Designing a minibinder against a Proteus mirabilis transcriptional repressor

A patch of methionine and leucine side chains, bordered by arginine, lysine and aspartate, poses a double problem for a binder. It must cover flexible, oily groups while leaving the charged ones with a partner or access to water. The patch considered here lies on a mostly helical surface of the probable [Fe-S]-dependent transcriptional repressor from Proteus mirabilis, and the binder is an 82-residue minibinder.

Target sequence: MASLMQVRDCVALNGRADARLVSHQLNMPEPMVKAMLERLTLMGKLEEVDVEECLVGSCKSCPEATACQTKVYQLRS

Starting binder sequence: SRDEEEAREAAREARRILREAQREVREADRDKREANRISPEPSDEAMERIGSKYMGAILKRMEAEFILEEAERRRVARRANQ

The predicted pose of the binder on its target:
Amino acid sequence: MASLMQVRDCVALNGRADARLVSHQLNMPEPMVKAMLERLTLMGKLEEVDVEECLVGSCKSCPEATACQTKVYQLRS
Amino acid sequence: SRDEEEAREAAREARRILREAQREVREADRDKREANRISPEPSDEAMERIGSKYMGAILKRMEAEFILEEAERRRVARRANQ
Repeated sequence: MASLMQVRDCVALNGRADARLVSHQLNMPEPMVKAMLERLTLMGKLEEVDVEECLVGSCKSCPEATACQTKVYQLRS
Repeated sequence: SRDEEEAREAAREARRILREAQREVREADRDKREANRISPEPSDEAMERIGSKYMGAILKRMEAEFILEEAERRRVARRANQ
């Protein structure tokens, strides 16, 4: 099972990542990854990206209520 | 040095938190066993509360481990600069 350090590093390597991307890359349950990302954010290691800015190129054509409700993270400063 | 003192303080605090989190995991596990023994039908709310306590303790343990790993990486980086 991956550690918080490995999750933080996975986000850093990808630049921006959501729970699904990290879950696939680290082969971990998505609910566990979501909790770990939230914890890293509370610890000041990650920050949430503005969802509208993140979705401009990839999810803009999707219904916002159904397809693009995931939080996106990046390494904090 | 001041940086070394700060690292030692952070490590001591993280080890204290780790012990506390390990106790909390054991407590949450006991609570789950007790709920199952006493009530044949624990409420959904009770089971959610027990599960949330367990997850919180696990994440607290992981946080302490992260801090200790970060301190180790800093030690290695300082040696590379000497």

All structures and changes in binding described here are computed, and none is measured in the lab.

The starting binder meets the target with its second helix. Its Met55, Leu59, Met62 and Phe66 cover the nonpolar patch, and its Glu69 rests against target Met5. Binder Glu63, Glu70 and Arg73 form salt bridges with target Arg39, Lys45 and Asp9, respectively. Each variant is built from the best design so far, the incumbent, and compared with it. Mutations always refer to the binder.

Variant 1. A11E with F66Y is predicted to improve binding. Position 11, on the first helix, has no lasting target contact as either alanine or glutamate. Tyr66 adds a hydroxyl to the ring and stays against target Leu4, Met5, Leu40, Met43 and Lys45, though it loses touch with Arg8. These contacts do not explain the gain, and neither mutation can be credited alone. Both pass into the new incumbent.

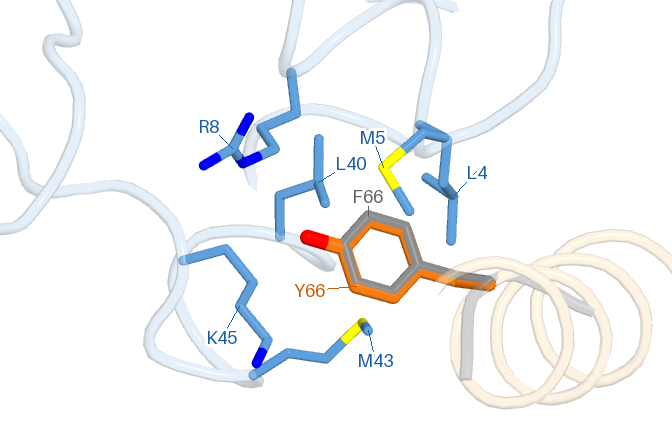
F66Y among target Leu4, Met5, Arg8, Leu40, Met43 and Lys45, with the old side chain in gray, the new one in orange and target residues in blue. In every panel, a dashed line is a polar contact in that particular model; the text goes by what most predictions agree on, which may be fewer bonds.

Variant 2. With the incumbent as the baseline, K60F with E63Q sharply lowers predicted affinity. In the incumbent, Lys60 only grazes target Arg39, while Glu63 forms a salt bridge with that arginine and leans against target Met43. The mutations remove both binder charges, and the complex can no longer be modelled reliably, so there are no new contacts to trust. Either change could be responsible, and neither is kept.

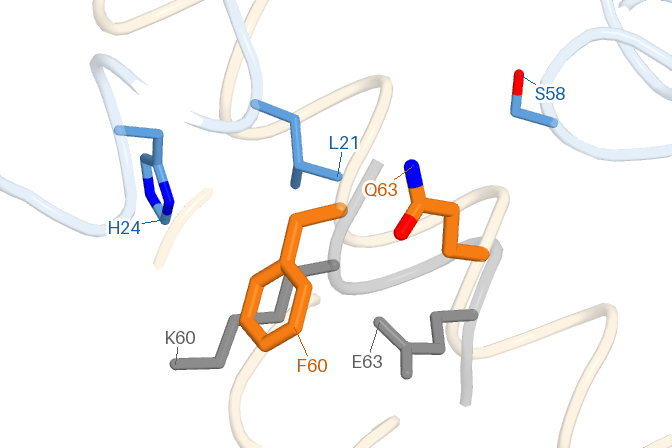
E63Q and K60F, with the old binder overlaid on the new pose and target Leu21, His24 and Ser58 drawn.

Variant 3. In the modelled complex, the I17A and K60F variant binds less favorably than the incumbent. Position 17 makes no stable target contact before or after, and Phe60 brushes target Arg39 as lightly as lysine does. Elsewhere, binder Met55 picks up target Ala35 and binder Glu70 picks up target Met5, while binder Met62 loses target Met1. These scattered shifts offer no clear cause, and they show that new contacts need not mean a better design. The incumbent stays.

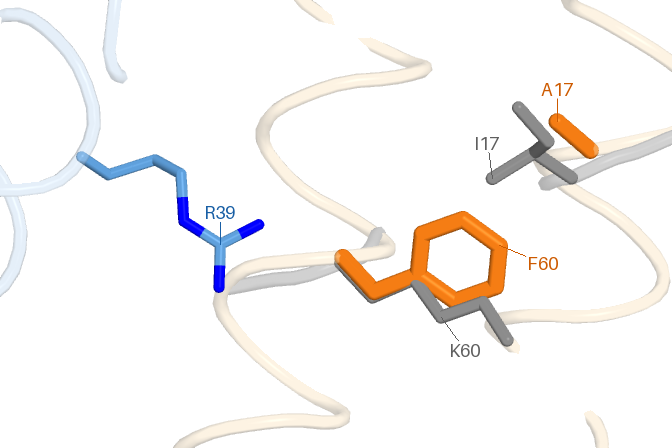
K60F and I17A, shown with target Arg39.

Variant 4. Combining I17A, E24L and K60F is expected to weaken binding slightly. Positions 17 and 24 stay out of steady contact with the target, position 60 loses its faint touch on target Arg39, and binder Met62 again parts from target Met1. The penalty is milder than in variant 3, so E24L may compensate a little, perhaps through the binder's own fold. The mutations are set aside.

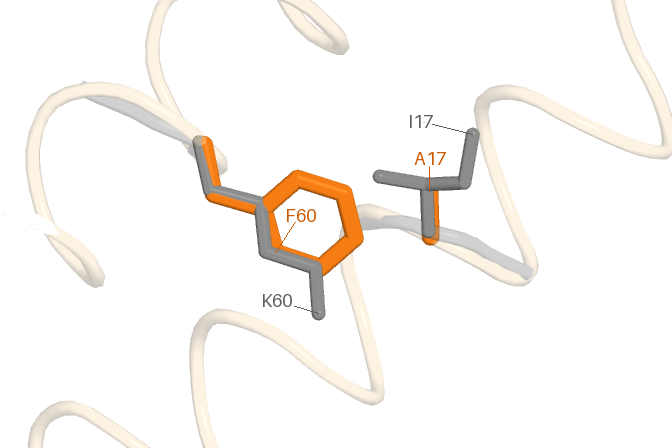
K60F and I17A, with no target residue near enough to draw.

Variant 5. Relative to the incumbent, R30D with Y66R greatly lowers computed affinity. Arg30 has no steady partner on the target, whereas Tyr66 sits among target Leu4, Met5, Leu40, Met43 and Lys45. The variant has no dependable placement. A likely reason is that arginine brings a positive charge into a nonpolar hollow already flanked by positive side chains, although R30D may contribute too. Neither mutation is retained.

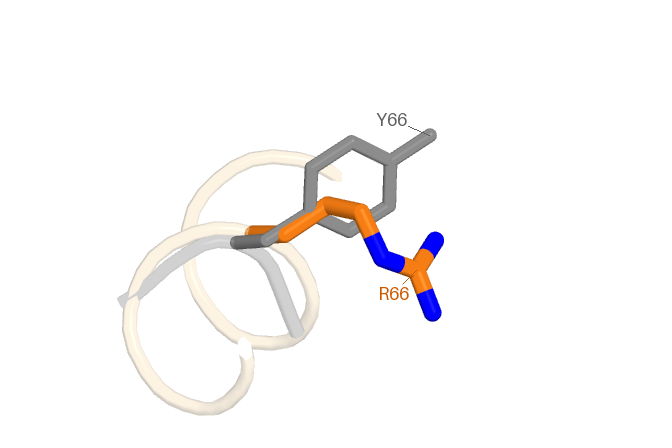
Y66R, with the old binder overlaid on the new pose and no target residue within drawing range.

Variant 6. In the computed complex, the L59W variant binds slightly more favorably than the incumbent. Tryptophan keeps the leucine's contacts with target Ala35 and Met36 and extends to Arg39, against which binder Glu63 now also nestles. In exchange, binder Met55 loses target Met32 and binder Met62 loses target Met1. The larger ring seems to gain coverage locally at some cost elsewhere, which may explain the small margin. L59W joins the incumbent.

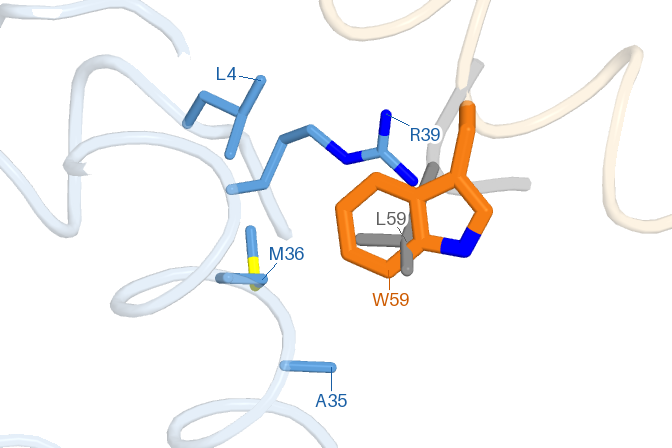
L59W beside target Leu4, Ala35, Met36 and Arg39.

Variant 7. E70Q with R73L is predicted to weaken binding severely. Binder Glu70 pairs with target Lys45, and binder Arg73 pairs with target Asp9 while lying against Met5. Leucine would relieve the arginine's closeness to the like charge of target Arg8, but neither replacement can form a salt bridge, and the resulting pose is uncertain. Losing both charge pairs plausibly unfastens this end of the helix. The incumbent stands.

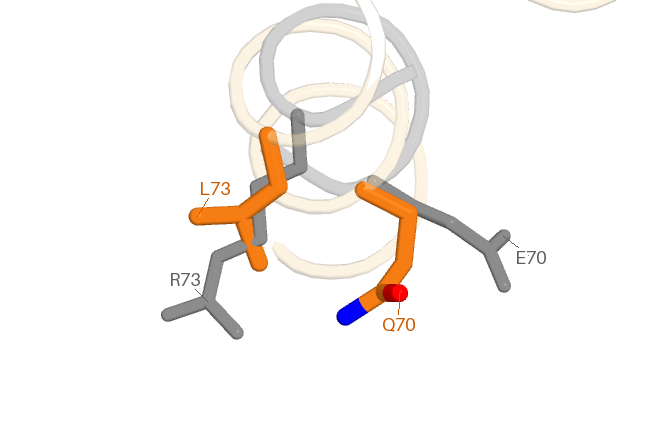
R73L and E70Q, with the old binder superimposed on the new pose and no target residue close enough to show.

Variant 8. Against the incumbent baseline, E63Q with Y66F lowers predicted affinity by a wide margin. Glu63 engages target Arg39 and Met43, and Tyr66 fills its usual hollow, which in this incumbent includes target Arg8. Both mutations are conservative, removing only a charge and a hydroxyl, yet the variant settles into no trustworthy arrangement. This comparison cannot divide the blame, and the pair is dropped.

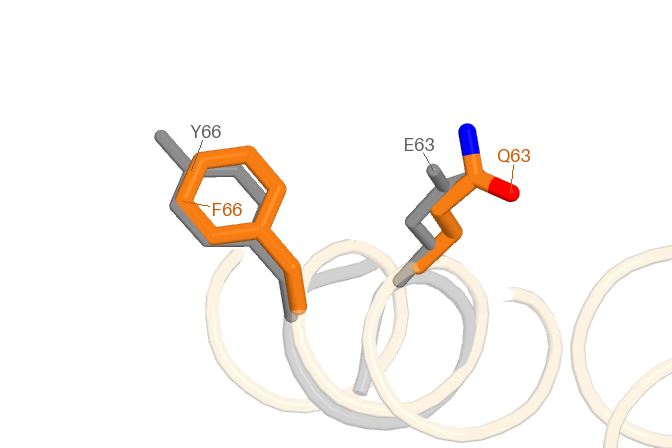
Y66F and E63Q, with the old binder overlaid on the new pose and no target residue near enough to draw.

Variant 9. In the modelled complex, the Y66F variant binds about as favorably as the incumbent. Phenylalanine touches the same target residues as tyrosine: Leu4, Met5, Arg8, Leu40, Met43 and Lys45. The ring therefore appears to do the work, and loss of the hydroxyl alone does not account for variant 8. With no gain from the change, the incumbent keeps Tyr66.

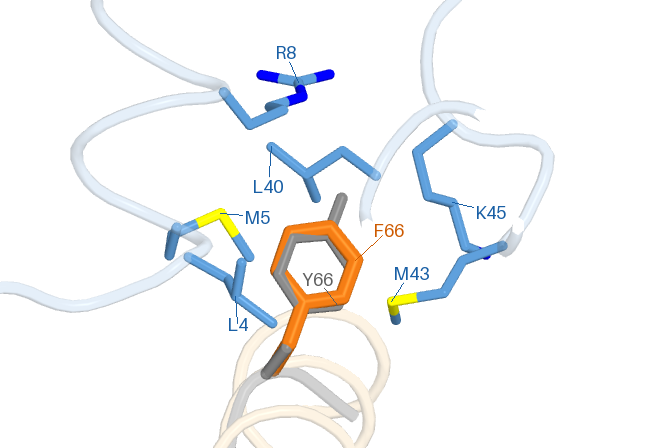
Y66F among target Leu4, Met5, Arg8, Leu40, Met43 and Lys45.

Variant 10. Together, Q22R, W59L and Y66F are predicted to improve binding. Position 22 has no persistent target contact in either form. Leu59 reaches target Ala35, Met36 and Arg39 just as tryptophan does, and Phe66 keeps the tyrosine's neighbors except target Arg8. Binder Met55 regains target Met32, while binder Glu63 lies less snugly against target Arg39 but retains the salt bridge. The recovered methionine contact may help, as may an indirect effect of Arg22, but the cause is not isolated. All three mutations are carried forward.

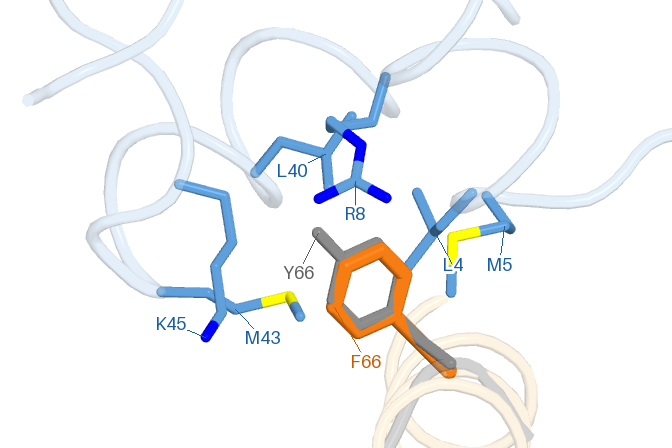
Y66F, shown with target Leu4, Met5, Arg8, Leu40, Met43 and Lys45.

Variant 11. With the new incumbent as the baseline, K60F greatly lowers computed affinity. The marginal contact between position 60 and target Arg39 disappears. Binder Leu59, Phe66 and Arg73 also lose target Arg39, Leu40 and Met5, respectively, although binder Glu70 gains a salt bridge to target Arg8. A residue at the edge of the interface thus seems able to affect how the whole helix sits. Every variant carrying K60F fares worse than its incumbent, and Lys60 stays.

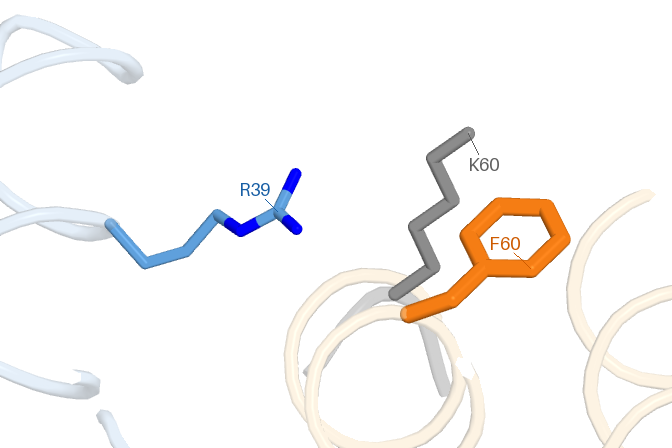
K60F, shown with target Arg39.

Variant 12. In the computed complex, the M55W and E69W variant binds far less favorably than the incumbent. Met55 and Glu69 lie toward opposite ends of the interface, against target Met32 and Met5. With tryptophan at both, the binder cannot be placed with confidence. One or both rigid rings may be too bulky for sites that accommodate slender, flexible chains. Both mutations are discarded.

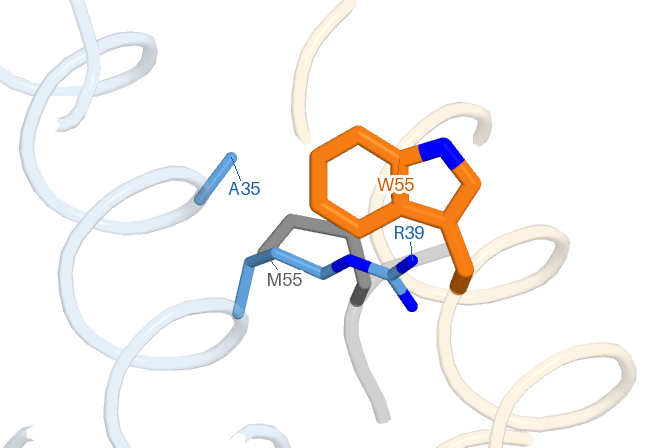
M55W, with the old binder superimposed on the new pose and target Ala35 and Arg39 drawn.

Variant 13. E63Q has essentially no effect on predicted binding. Glutamine replaces the salt bridge to target Arg39 with a hydrogen bond and preserves the contact with target Met43. A polar group of similar reach appears sufficient here, even without a charge. E63Q and Y66F are each tolerated singly, so the loss in variant 8 may reflect their combination or that variant's background, which has Trp59 and Gln22. The incumbent retains Glu63.

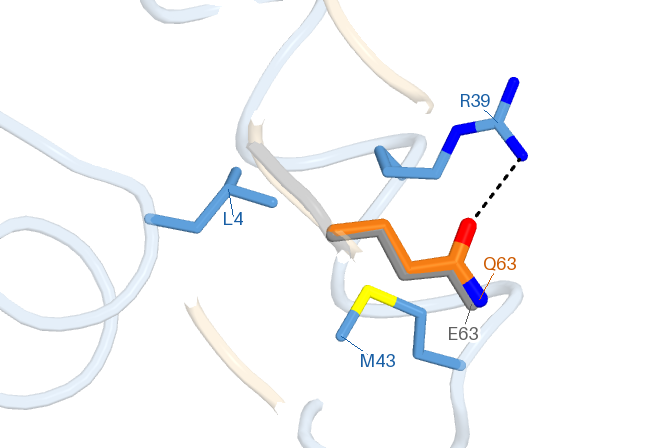
E63Q beside target Leu4, Arg39 and Met43.

Variant 14. Compared with the incumbent, E63W steeply lowers predicted affinity. The glutamate's contacts with target Arg39 and Met43 give way to a pose too doubtful to interpret. Since neutral glutamine is tolerated in this same background, lost charge alone is an unlikely cause. More probably, tryptophan is too large, or suffers from having no oxygen to accept a hydrogen bond from the arginine. The mutation is rejected.

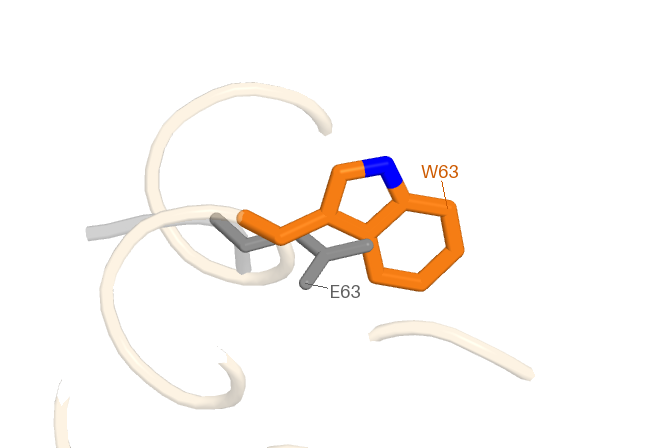
E63W, with the old binder overlaid on the new pose and no target residue within drawing range.

Variant 15. In the modelled complex, the L59I and R73L variant binds much less favorably than the incumbent. Ile59 still meets target Ala35, Met36 and Arg39, and Leu73 still meets target Met5, but the salt bridge to target Asp9 is gone. Binder Phe66 also loses target Leu40, while binder Ile58 gains target Met32. The missing bridge is a reasonable suspect because variant 7 shares R73L, although isoleucine's branching near the backbone could also disturb the helix. The incumbent is unchanged.

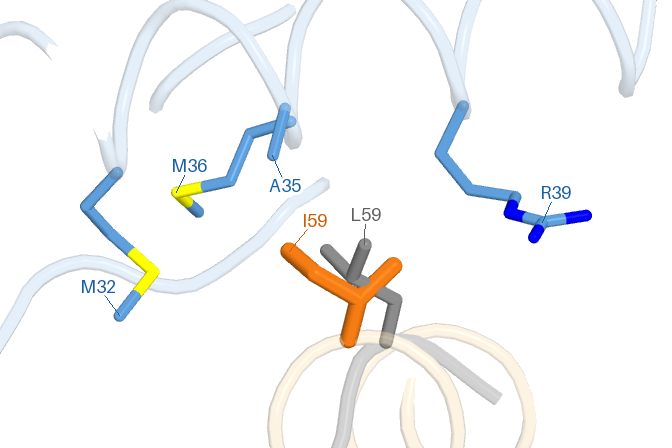
L59I beside target Met32, Ala35, Met36 and Arg39.

Variant 16. K60I with E70W is expected to weaken binding greatly. Nonpolar side chains replace both Lys60, which skims target Arg39, and Glu70, which pairs with target Lys45. No reliable binding geometry emerges. The lost salt bridge may matter, but position 60 is itself sensitive to at least one nonpolar replacement, so the cause remains open. Neither mutation is adopted.

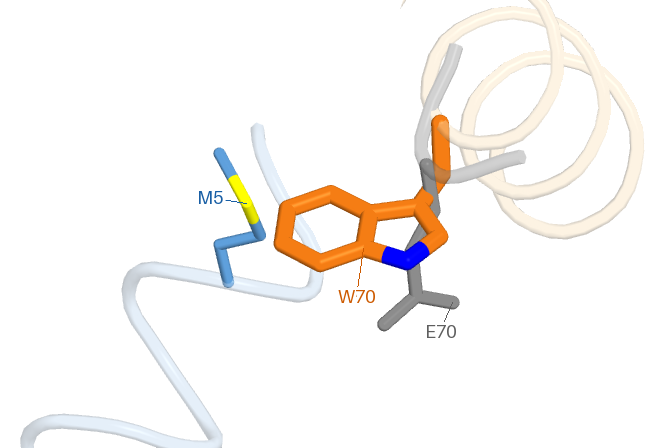
E70W, with the old binder superimposed on the new pose and target Met5 drawn.

The best design overall is variant 10: SRDEEEAREAEREARRILREARREVREADRDKREANRISPEPSDEAMERIGSKYMGAILKRMEAEFILEEAERRRVARRANQ

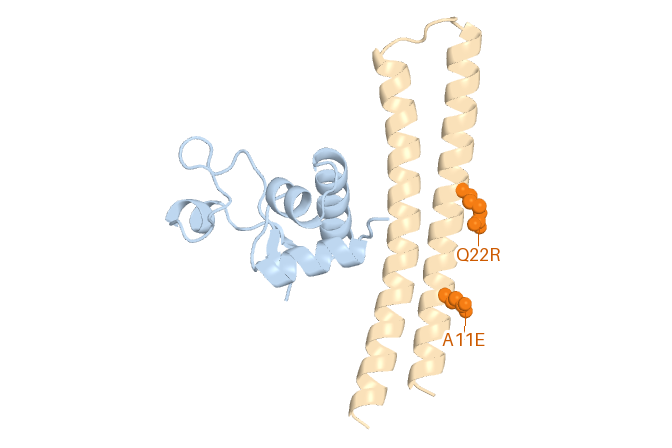
The whole final complex, with the target in pale blue, the binder in pale orange and the side chains that differ from the start as orange spheres.

This design has a confidently modelled interface and is predicted to bind far better than the start. Because positions 59 and 66 return to their starting residues, its only net mutations are A11E and Q22R. Both lie on the first helix without steady target contacts, so direct contacts do not explain the gain. Effects on the binder's fold or on long-range electrostatics are possible.

For this target, the predictions favor a helix with a nonpolar stripe and polar partners along its border. In the best design, binder Met55 covers target Met32, Leu59 covers target Ala35, Met36 and Arg39, and Met62 covers target Leu4 and Met36. Position 59 accepts leucine or tryptophan. Position 66 suits an aromatic ring, phenylalanine or tyrosine, set among target Leu4, Met5, Leu40, Met43 and Lys45. Position 63 favors glutamate or glutamine facing target Arg39, and position 60 is best left as lysine. Binder Glu70 and Arg73 appear worth keeping opposite target Lys45 and Asp9, though that evidence comes from paired mutations. The predictions argue directly against phenylalanine at 60 and tryptophan at 63, and more tentatively against arginine at 66, tryptophan at both 55 and 69, and removing the charges at 70 and 73.